Student: The target is a YbaB/EbfC family nucleoid-associated protein from Actinomycetes, and the site crowds glutamates and an aspartate among arginines. How can an antibody Fv satisfy both charges so close together?

Target sequence: MDLTAARIDEINRELGTLEGHAESRSGLVEAVVGVCHELRSLSIDPRVYRERDVEALAGDITEAMRAACAEVDRKAFAVGRVLLPDGADSATAALAYDPLLHELEKLIGKGPNESRW

Starting heavy and light chains: VH: DVQLQESGPSLVKPSQTLSLTCSVTGDSITHGFWSWIRKFPGNRLEYMGYVSDSGNTYYNPSLKSRISITRDTSKNQYYLDLNSVTTEDTATYYCANGNLYYWGQGTLVTVSA VL: DIVLTQSPATLSVTPGNSVSLSCRASQSVNNHLHWYQQKSHESPRLLIKFASTLHSGIPSRFSGSGSGTDFTLSINSVETEDFGMYFCQQGNQEPYTFGGGTKLEIK

Structure prediction before any mutation:
């Protein structure tokens, strides 16, 4: 596995373009998140006004965000797979992803990024 | 997979009620929203209304209370009734889920004397 | 009601070339703008949701962009199966409305 600075920069650029998209099961909310789980967009259907249930809406938002994060994690796992041991799977991607971040930070001369998120 | 299928008469006389059935498979109609849309000759699409999982309804104001959408959860079907039709109601009628992701095949209803 | 104006009404293209279809809303619909394809004797098929999100199973040659009032559907390297009608639909305000359509036909 080749982990040169140029190769790592290429992987980081690819990761930065990834998005996870998910809707709540009701179909009333869609969330889009980036690889760092930052919310990039939130779309809410006007049918929520007719139902007038704020707790259901809050649940829909939470559900959509969680699912969008899961999707982007799966995509990030596929991109970062070259850096992971054989046999890793998407269910453990977040845990495996943190060690990759530590290795990447070491290669670019920064200490581990432990709290910027 | 969710599938929707329209059924009903293909010919209705003016002033009568147009009645259509949507049969849903692959999901329960007690989950989510269920819609009717129609496409006129000339490719103009009109959203007609929906019934929600709680049984609440929404109707396009353009239909001026001529429309009724009901459901029978035991048959997993929902229905369109359009009263007092005219030749201007001739269209292909589609059922669809609330997000309009899944559509039925459509059924042409002609209103003619 | 929010009026969606699609242009052009008809677009002729040679397969392999790329095209863009326009949808303009009479007032902001934020990102609640969706794109559908309808071929002869078929029901509408969702292509793009929320302006730019590709629907599951739709080829990546389709893409959408825009927000607010001006939206574009792009098809890179048009294939013969892509010919048909294309509609935009807004879900920002009831009643939901559709554009008048763009017919994509072989040149």
């Amino acid at each position: 596995m080749d982990l040169t600075a140029a190769r790592i920069d290429e992987i980081n650029r690819e990761l930065g373009t990834l998005e996870g998209h998910a809707e709540s099961r009701s179909g009333l909310v869609e969330a889009v998140v980036g690889v760092c789980h930052e919310l990039r967009s939130l779309s809410i259907d006007p049918r929520v006004y007719r139902e007038r249930d704020v707790e259901a809406l809050a649940g829909d938002i939470t559900e959509a965000m969680r699912a969008a994060c899961a999707e982007v994690d799966r995509k990030a796992f596929a991109v970062g797979r070259v850096l992971l041991p054989d046999g890793a799977d998407s269910a453990t991607a977040a845990l495996a992803y943190d060690p990759l971040l530590h290795e990447l930070e070491k290669l670019i001369g920064k200490g581990p990024n432990e709290s910027r998120w | 997979d969710v599938q929707l299928q329209e059924s009903g008469p293909s010919l209705v006389k003016p002033s009568q009620t147009l009645s259509l059935t949507c049969s849903v498979t692959g999901d329960s109609i007690t989950h989510g929203f269920w819609s009717w849309i129609r496409k006129f000759p000339g490719n103009r699409l009109e959203y007609m209304g929906y019934v929600s999982d709680s049984g609440n309804t929404y109707y396009n104001p353009s239909l001026k209370s001529r429309i009724s959408i009901t459901r029978d959860t035991s048959k997993n079907q929902y229905y369109l009734d359009l009263n007092s039709v005219t030749t201007e109601d001739t269209a292909t009628y589609y059922c669809a889920n609330g997000n309009l992701y899944y559509w039925g095949q459509g059924t042409l209803v002609t209103v003619s004397a | 009601d929010i009026v969606l104006t699609q242009s052009p009404a008809t677009l002729s293209v040679t397969p392999g070339n790329s095209v863009s279809l326009s949808c303009r809303a009479s007032q902001s619909v934020n990102n609640h703008l969706h794109w559908y394809q309808q071929k002869s004797h078929e029901s509408p098929r969702l292509l793009i949701k929320f302006a730019s999100t590709l629907h599951s199973g739709i080829p990546s040659r389709f893409s959408g962009s825009g927000s607010g009032t001006d939206f574009t559907l792009s098809i890179n390297s048009v294939e013969t199966e892509d010919f048909g009608m294309y509609f935009c639909q807004q879900g920002n305000q009831e009643p939901y409305t559709f554009g008048g359509g763009t017919k994509l036909e072989i040149k």

Tutor: Every structure and binding effect here is computed, not measured. Numbering is sequential along each chain, and residues not labelled heavy or light are the target's. Each design modifies the parent sequence, the best so far.

Student: What happens with heavy tyrosine 50 to glutamine and heavy glycine 98 to glutamate?

Tutor: The pair is disfavored by the calculation. In the parent, heavy Tyr50 lies against target Arg47, which heavy Gly98 grazes. The variant has no reliable placement, so I can only infer that losing the ring or crowding the glycine's space hurts.

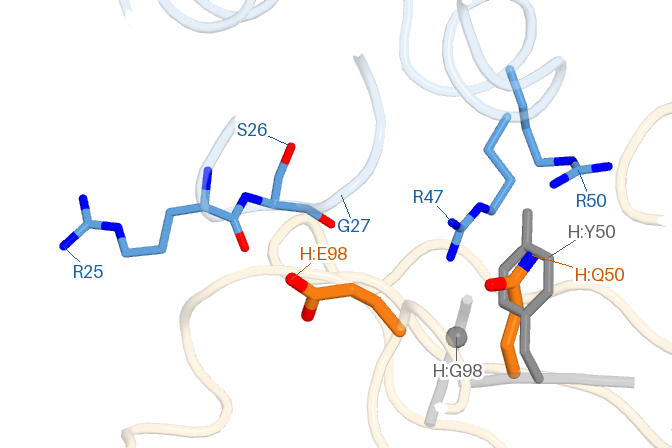
Heavy tyrosine 50 to glutamine and glycine 98 to glutamate near Arg47 and Arg50, with old side chains gray, new ones orange and target residues blue. Each close-up shows one of several predicted models, with close polar atoms joined by dashes; the text goes by what most predictions agree on, which may be fewer bonds.

Student: And light threonine 53 to aspartate with light tyrosine 96 to leucine?

Tutor: A large predicted loss, without a trustworthy structure. Leucine cannot make light Tyr96's hydrogen bond to target Asp45, and aspartate puts negative charge where light Thr53 brushes His21 and Glu30. Either could matter.

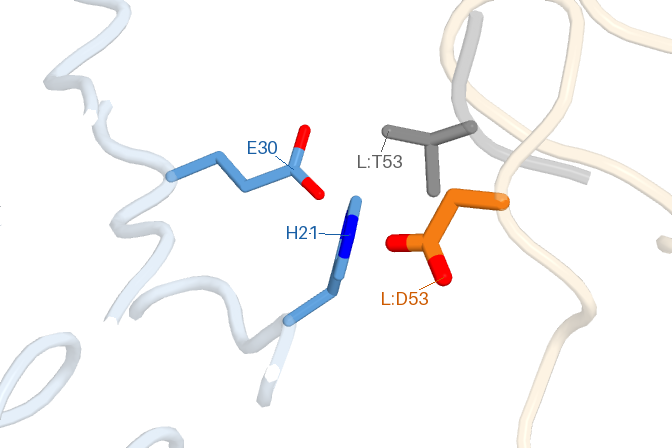
Light threonine 53 to aspartate beside target His21 and Glu30.

Student: What about heavy glycine 32 to histidine and heavy tyrosine 101 to isoleucine?

Tutor: The calculation favors this design, which becomes the parent sequence. Heavy His32 rests on target Arg25 and hydrogen-bonds to its backbone, where glycine made no steady contact. Heavy Ile101 gives up tyrosine's hydrogen bond and only skims Glu23. Elsewhere, heavy His31 reaches Arg25, heavy Tyr50 bonds to Glu51, and heavy Asp53 no longer crowds that like charge. Together these may outweigh the lost bonds, including those of heavy Ser54 and light Asn31.

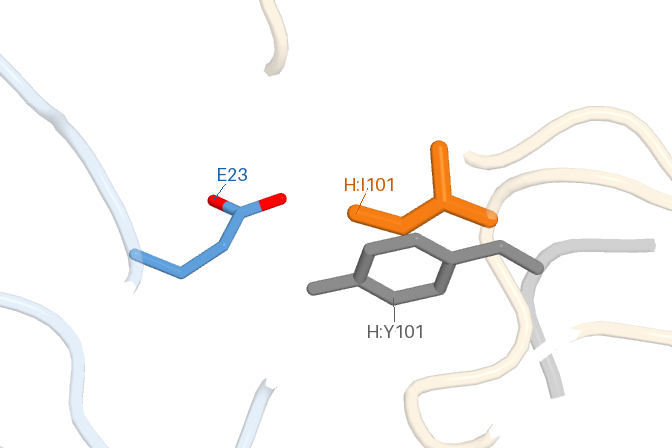
Heavy tyrosine 101 to isoleucine beside target Glu23.

Student: Suppose we take heavy tyrosine 58 to asparagine and light phenylalanine 50 to tyrosine?

Tutor: That brings a predicted gain, and both replacements carry forward. Heavy position 58 still contacts target Arg50, and the light ring still covers Glu30 and Ser43. Light Tyr96 now leans on Arg47, but the contacts explain little else.

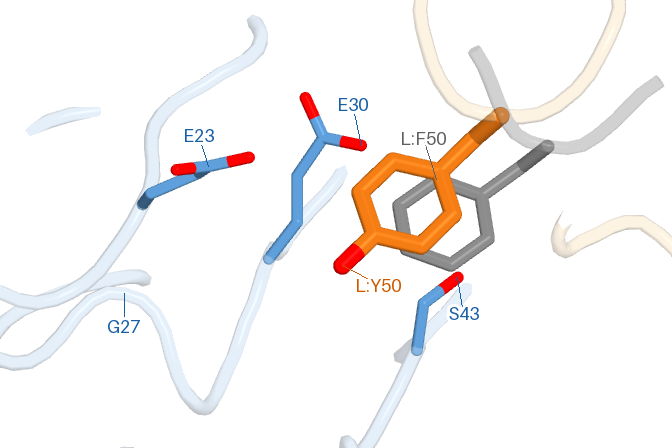
Light phenylalanine 50 to tyrosine near target Glu30 and Ser43.

Student: How do heavy glycine 98 to alanine and heavy asparagine 99 to glycine fare?

Tutor: They are strongly disfavored by the calculation, with no dependable pose. The parent's heavy Gly98 bonds to target Arg47 through its backbone, while heavy Asn99 bonds to Glu23 and sits against Gly27. A methyl group may distort this loop, and glycine removes a polar side chain.

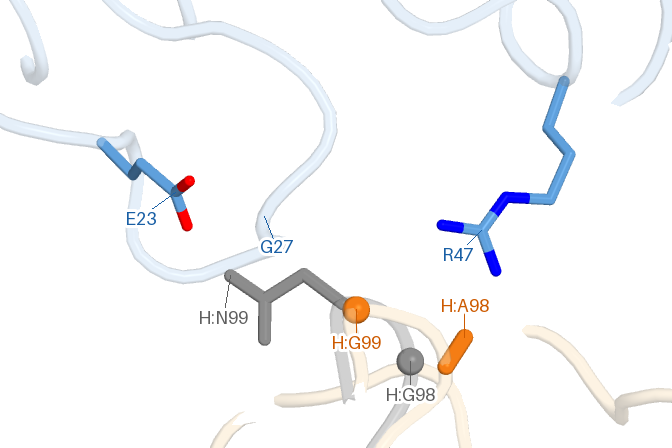
Heavy glycine 98 to alanine and asparagine 99 to glycine, overlaid on the parent's pose near Glu23, Gly27 and Arg47.

Student: What of heavy asparagine 56 to serine and light glycine 91 to glutamine?

Tutor: The result is a predicted loss. Serine keeps the hydrogen bond to target Glu51, and glutamine adds only a glancing contact with Arg47 to glycine's with Asp45 and Pro46. Light Tyr96 loses its Asp45 bond, while heavy Asn58 and light Lys49 stop packing on Arg50 and Glu30. The added bulk may displace its neighbors.

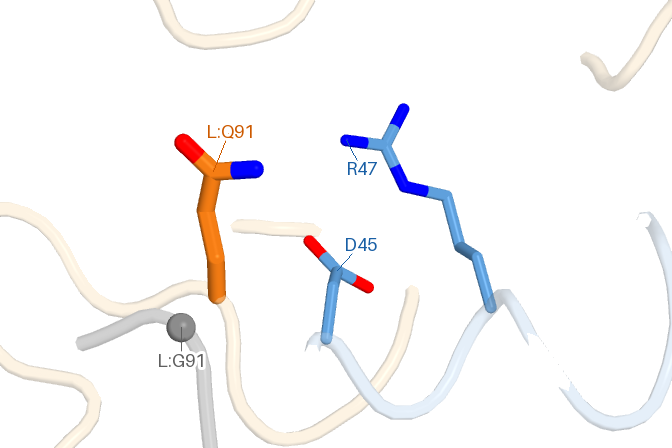
Light glycine 91 to glutamine near target Asp45 and Arg47.

Student: And heavy asparagine 58 to glutamine with heavy asparagine 99 to serine?

Tutor: This design is favored by the calculation and takes over as parent. Heavy Gln58, one carbon longer, adds a hydrogen bond to its contact with target Arg50. Heavy Ser99 preserves the Glu23 bond and Gly27 contact. The extra reach is a plausible cause, though neither replacement is tested alone.

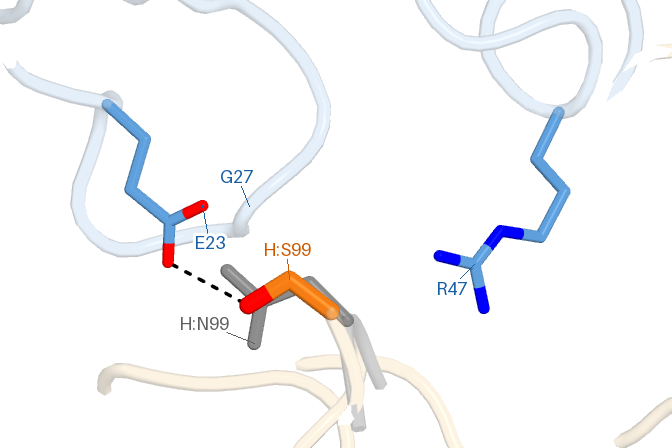
Heavy asparagine 99 to serine near target Glu23 and Gly27.

Student: What follows from heavy asparagine 56 to glutamine and light glutamate 94 to lysine?

Tutor: A steep predicted loss, leaving the pose uncertain. Light Glu94 forms a salt bridge with target Arg50, which lysine would probably repel. Lengthening heavy Asn56 might also upset its Glu51 bond.

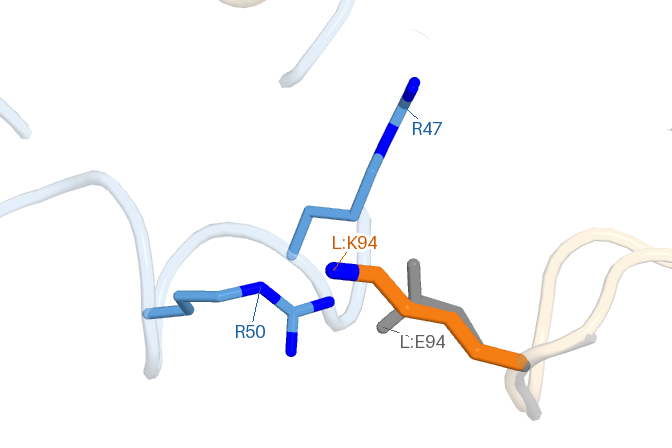
Light glutamate 94 to lysine, overlaid on the parent's pose near Arg47 and Arg50.

Student: How about heavy histidine 32 to tyrosine and light lysine 49 to glutamine?

Tutor: The calculation heavily disfavors them and finds no convincing arrangement. Light Lys49, a framework residue, forms salt bridges with target Glu23 and Glu30, which neutral glutamine cannot. Tyrosine may also be too large for heavy His32's place on Arg25.

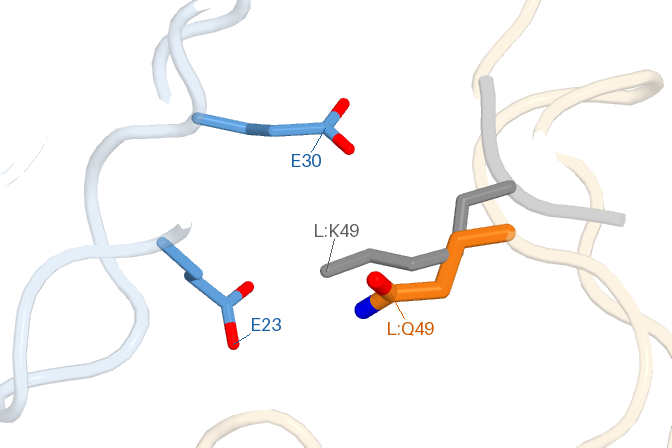
Light lysine 49 to glutamine near target Glu23 and Glu30.

Student: Consider light histidine 32 to tyrosine and light tyrosine 96 to asparagine.

Tutor: The predicted loss is large, and the placement unresolved. Light His32 only skirts target Ile44, Asp45 and Pro46, but light Tyr96 bonds to Asp45 and Arg47 and lies along the arginine. Asparagine is polar, yet probably too short for that role.

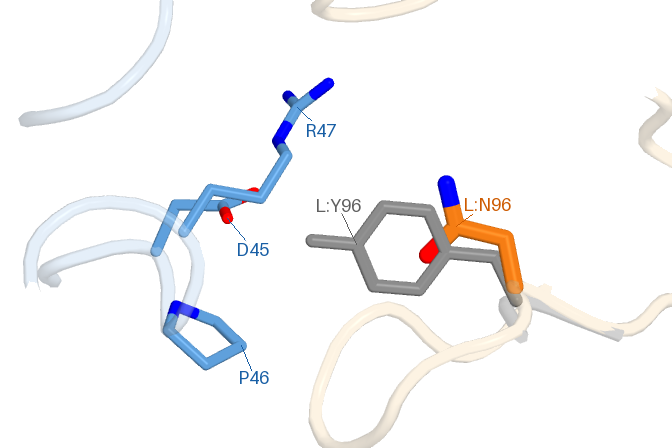
Light tyrosine 96 to asparagine, overlaid on the parent's pose near Asp45, Pro46 and Arg47.

Student: What do heavy histidine 32 to glutamine and heavy asparagine 97 to tyrosine do?

Tutor: They give a predicted loss. Glutamine reproduces histidine's contacts with target Arg25, while position 97 trades a faint touch on Glu23 for one on Arg25. Heavy His31 and Gly98 lose their bonds to Arg25 and Arg47. New contacts, heavy Phe33 with Arg47 and light Asn31 with Ser43, apparently fail to compensate.

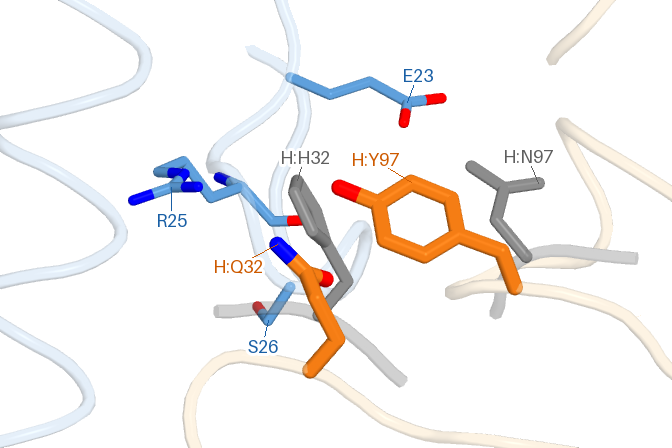
Heavy histidine 32 to glutamine and asparagine 97 to tyrosine near target Glu23 and Arg25.

Student: And light asparagine 31 to arginine with light lysine 49 to asparagine?

Tutor: These are sharply disfavored by the calculation. Light Arg31 gains a salt bridge to target Glu30, where asparagine merely brushed Ser43. But light Asn49 offers only a hydrogen bond to Glu23 in place of lysine's bridges, and light Leu54 loses its backbone bond to His21. The charge seems better placed between the glutamates.

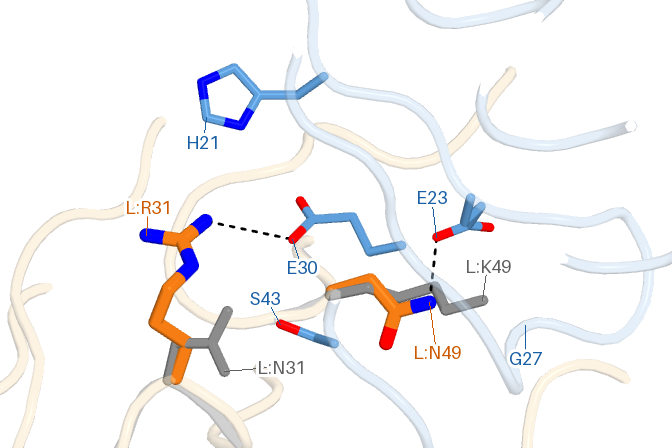
Light asparagine 31 to arginine and lysine 49 to asparagine near Glu23 and Glu30, with the parent overlaid on the new pose.

Student: What about heavy histidine 31 to glycine and heavy glycine 98 to leucine?

Tutor: A major predicted loss, with no credible pose. Glycine strips away heavy His31's packing and hydrogen bond with target Arg25. Leucine, like glutamate and alanine before it, may obstruct the backbone's approach to Arg47.

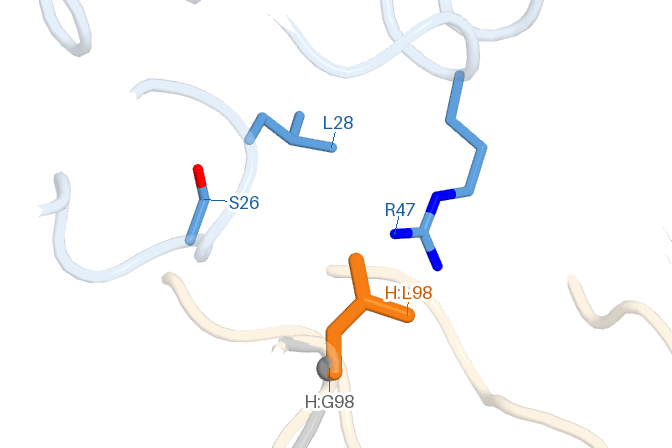
Heavy glycine 98 to leucine near target Ser26, Leu28 and Arg47.

Student: Suppose heavy serine 52 to proline accompanies heavy asparagine 56 to leucine?

Tutor: The calculation strongly disfavors that and cannot settle on a complex. Both parent residues hydrogen-bond to target Glu51. Neither new side chain can, and proline may also bend the loop.

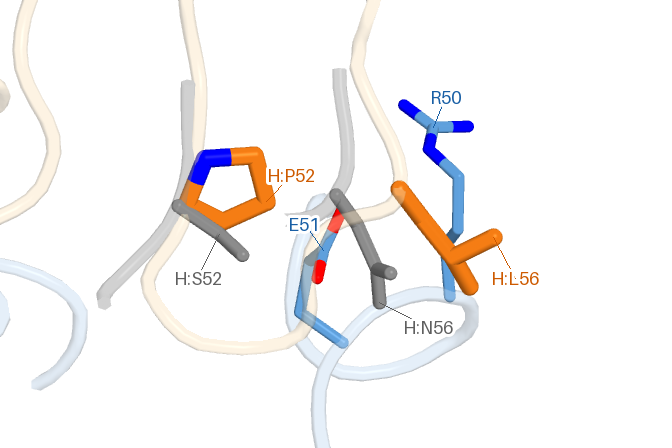
Heavy serine 52 to proline and asparagine 56 to leucine, overlaid on the parent's pose near Arg50 and Glu51.

Student: And heavy tyrosine 50 to phenylalanine with heavy aspartate 53 to lysine?

Tutor: They produce a large predicted loss and no secure pose. Phenylalanine lacks the hydroxyl that bonds to target Arg50 and Glu51. Heavy Asp53 pairs with Arg52 in this parent, so lysine would presumably turn attraction into repulsion.

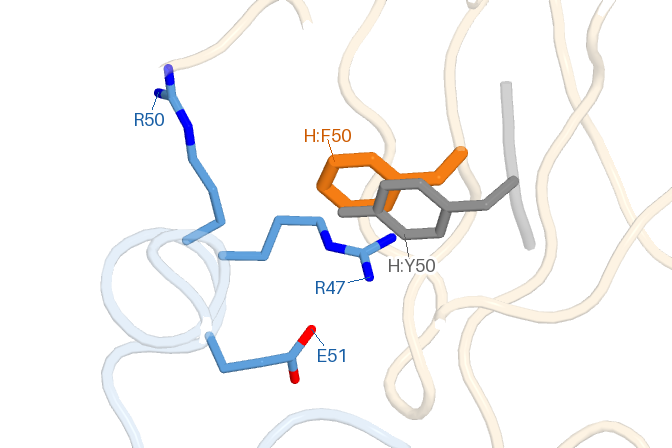
Heavy tyrosine 50 to phenylalanine near target Arg47, Arg50 and Glu51.

Student: Which design is best overall?

Tutor: The one carrying heavy His32, Gln58, Ser99 and Ile101 with light Tyr50. It is a large predicted gain over the start, with moderate confidence in its interface.

Its sequence: VH: DVQLQESGPSLVKPSQTLSLTCSVTGDSITHHFWSWIRKFPGNRLEYMGYVSDSGNTQYNPSLKSRISITRDTSKNQYYLDLNSVTTEDTATYYCANGSLIYWGQGTLVTVSA VL: DIVLTQSPATLSVTPGNSVSLSCRASQSVNNHLHWYQQKSHESPRLLIKYASTLHSGIPSRFSGSGSGTDFTLSINSVETEDFGMYFCQQGNQEPYTFGGGTKLEIK

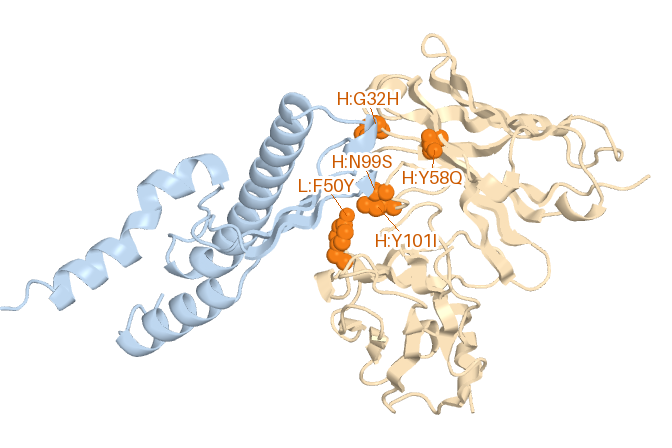
The whole final complex, target pale blue and binder pale orange, with side chains that differ from the start as orange spheres.

Student: So what does this target want?

Tutor: The predictions favor charges matched locally: light Lys49 between target Glu23 and Glu30, light Glu94 at Arg50, and heavy Asp53 at Arg52. They favor tyrosines that both pack and hydrogen-bond, heavy Tyr50 and light Tyr96, around Asp45, Arg47, Arg50 and Glu51. Polar side chains complete the interface: heavy His31 and His32 on Arg25, heavy Ser52 and Asn56 on Glu51, heavy Gln58 on Arg50, and heavy Ser99 on Glu23.

Since replacements come in pairs, each position's role is inferred. Still, the predictions argue against reversing or neutralizing those charges, stripping hydrogen-bonding groups, or adding side chains at heavy Gly98 and light Gly91.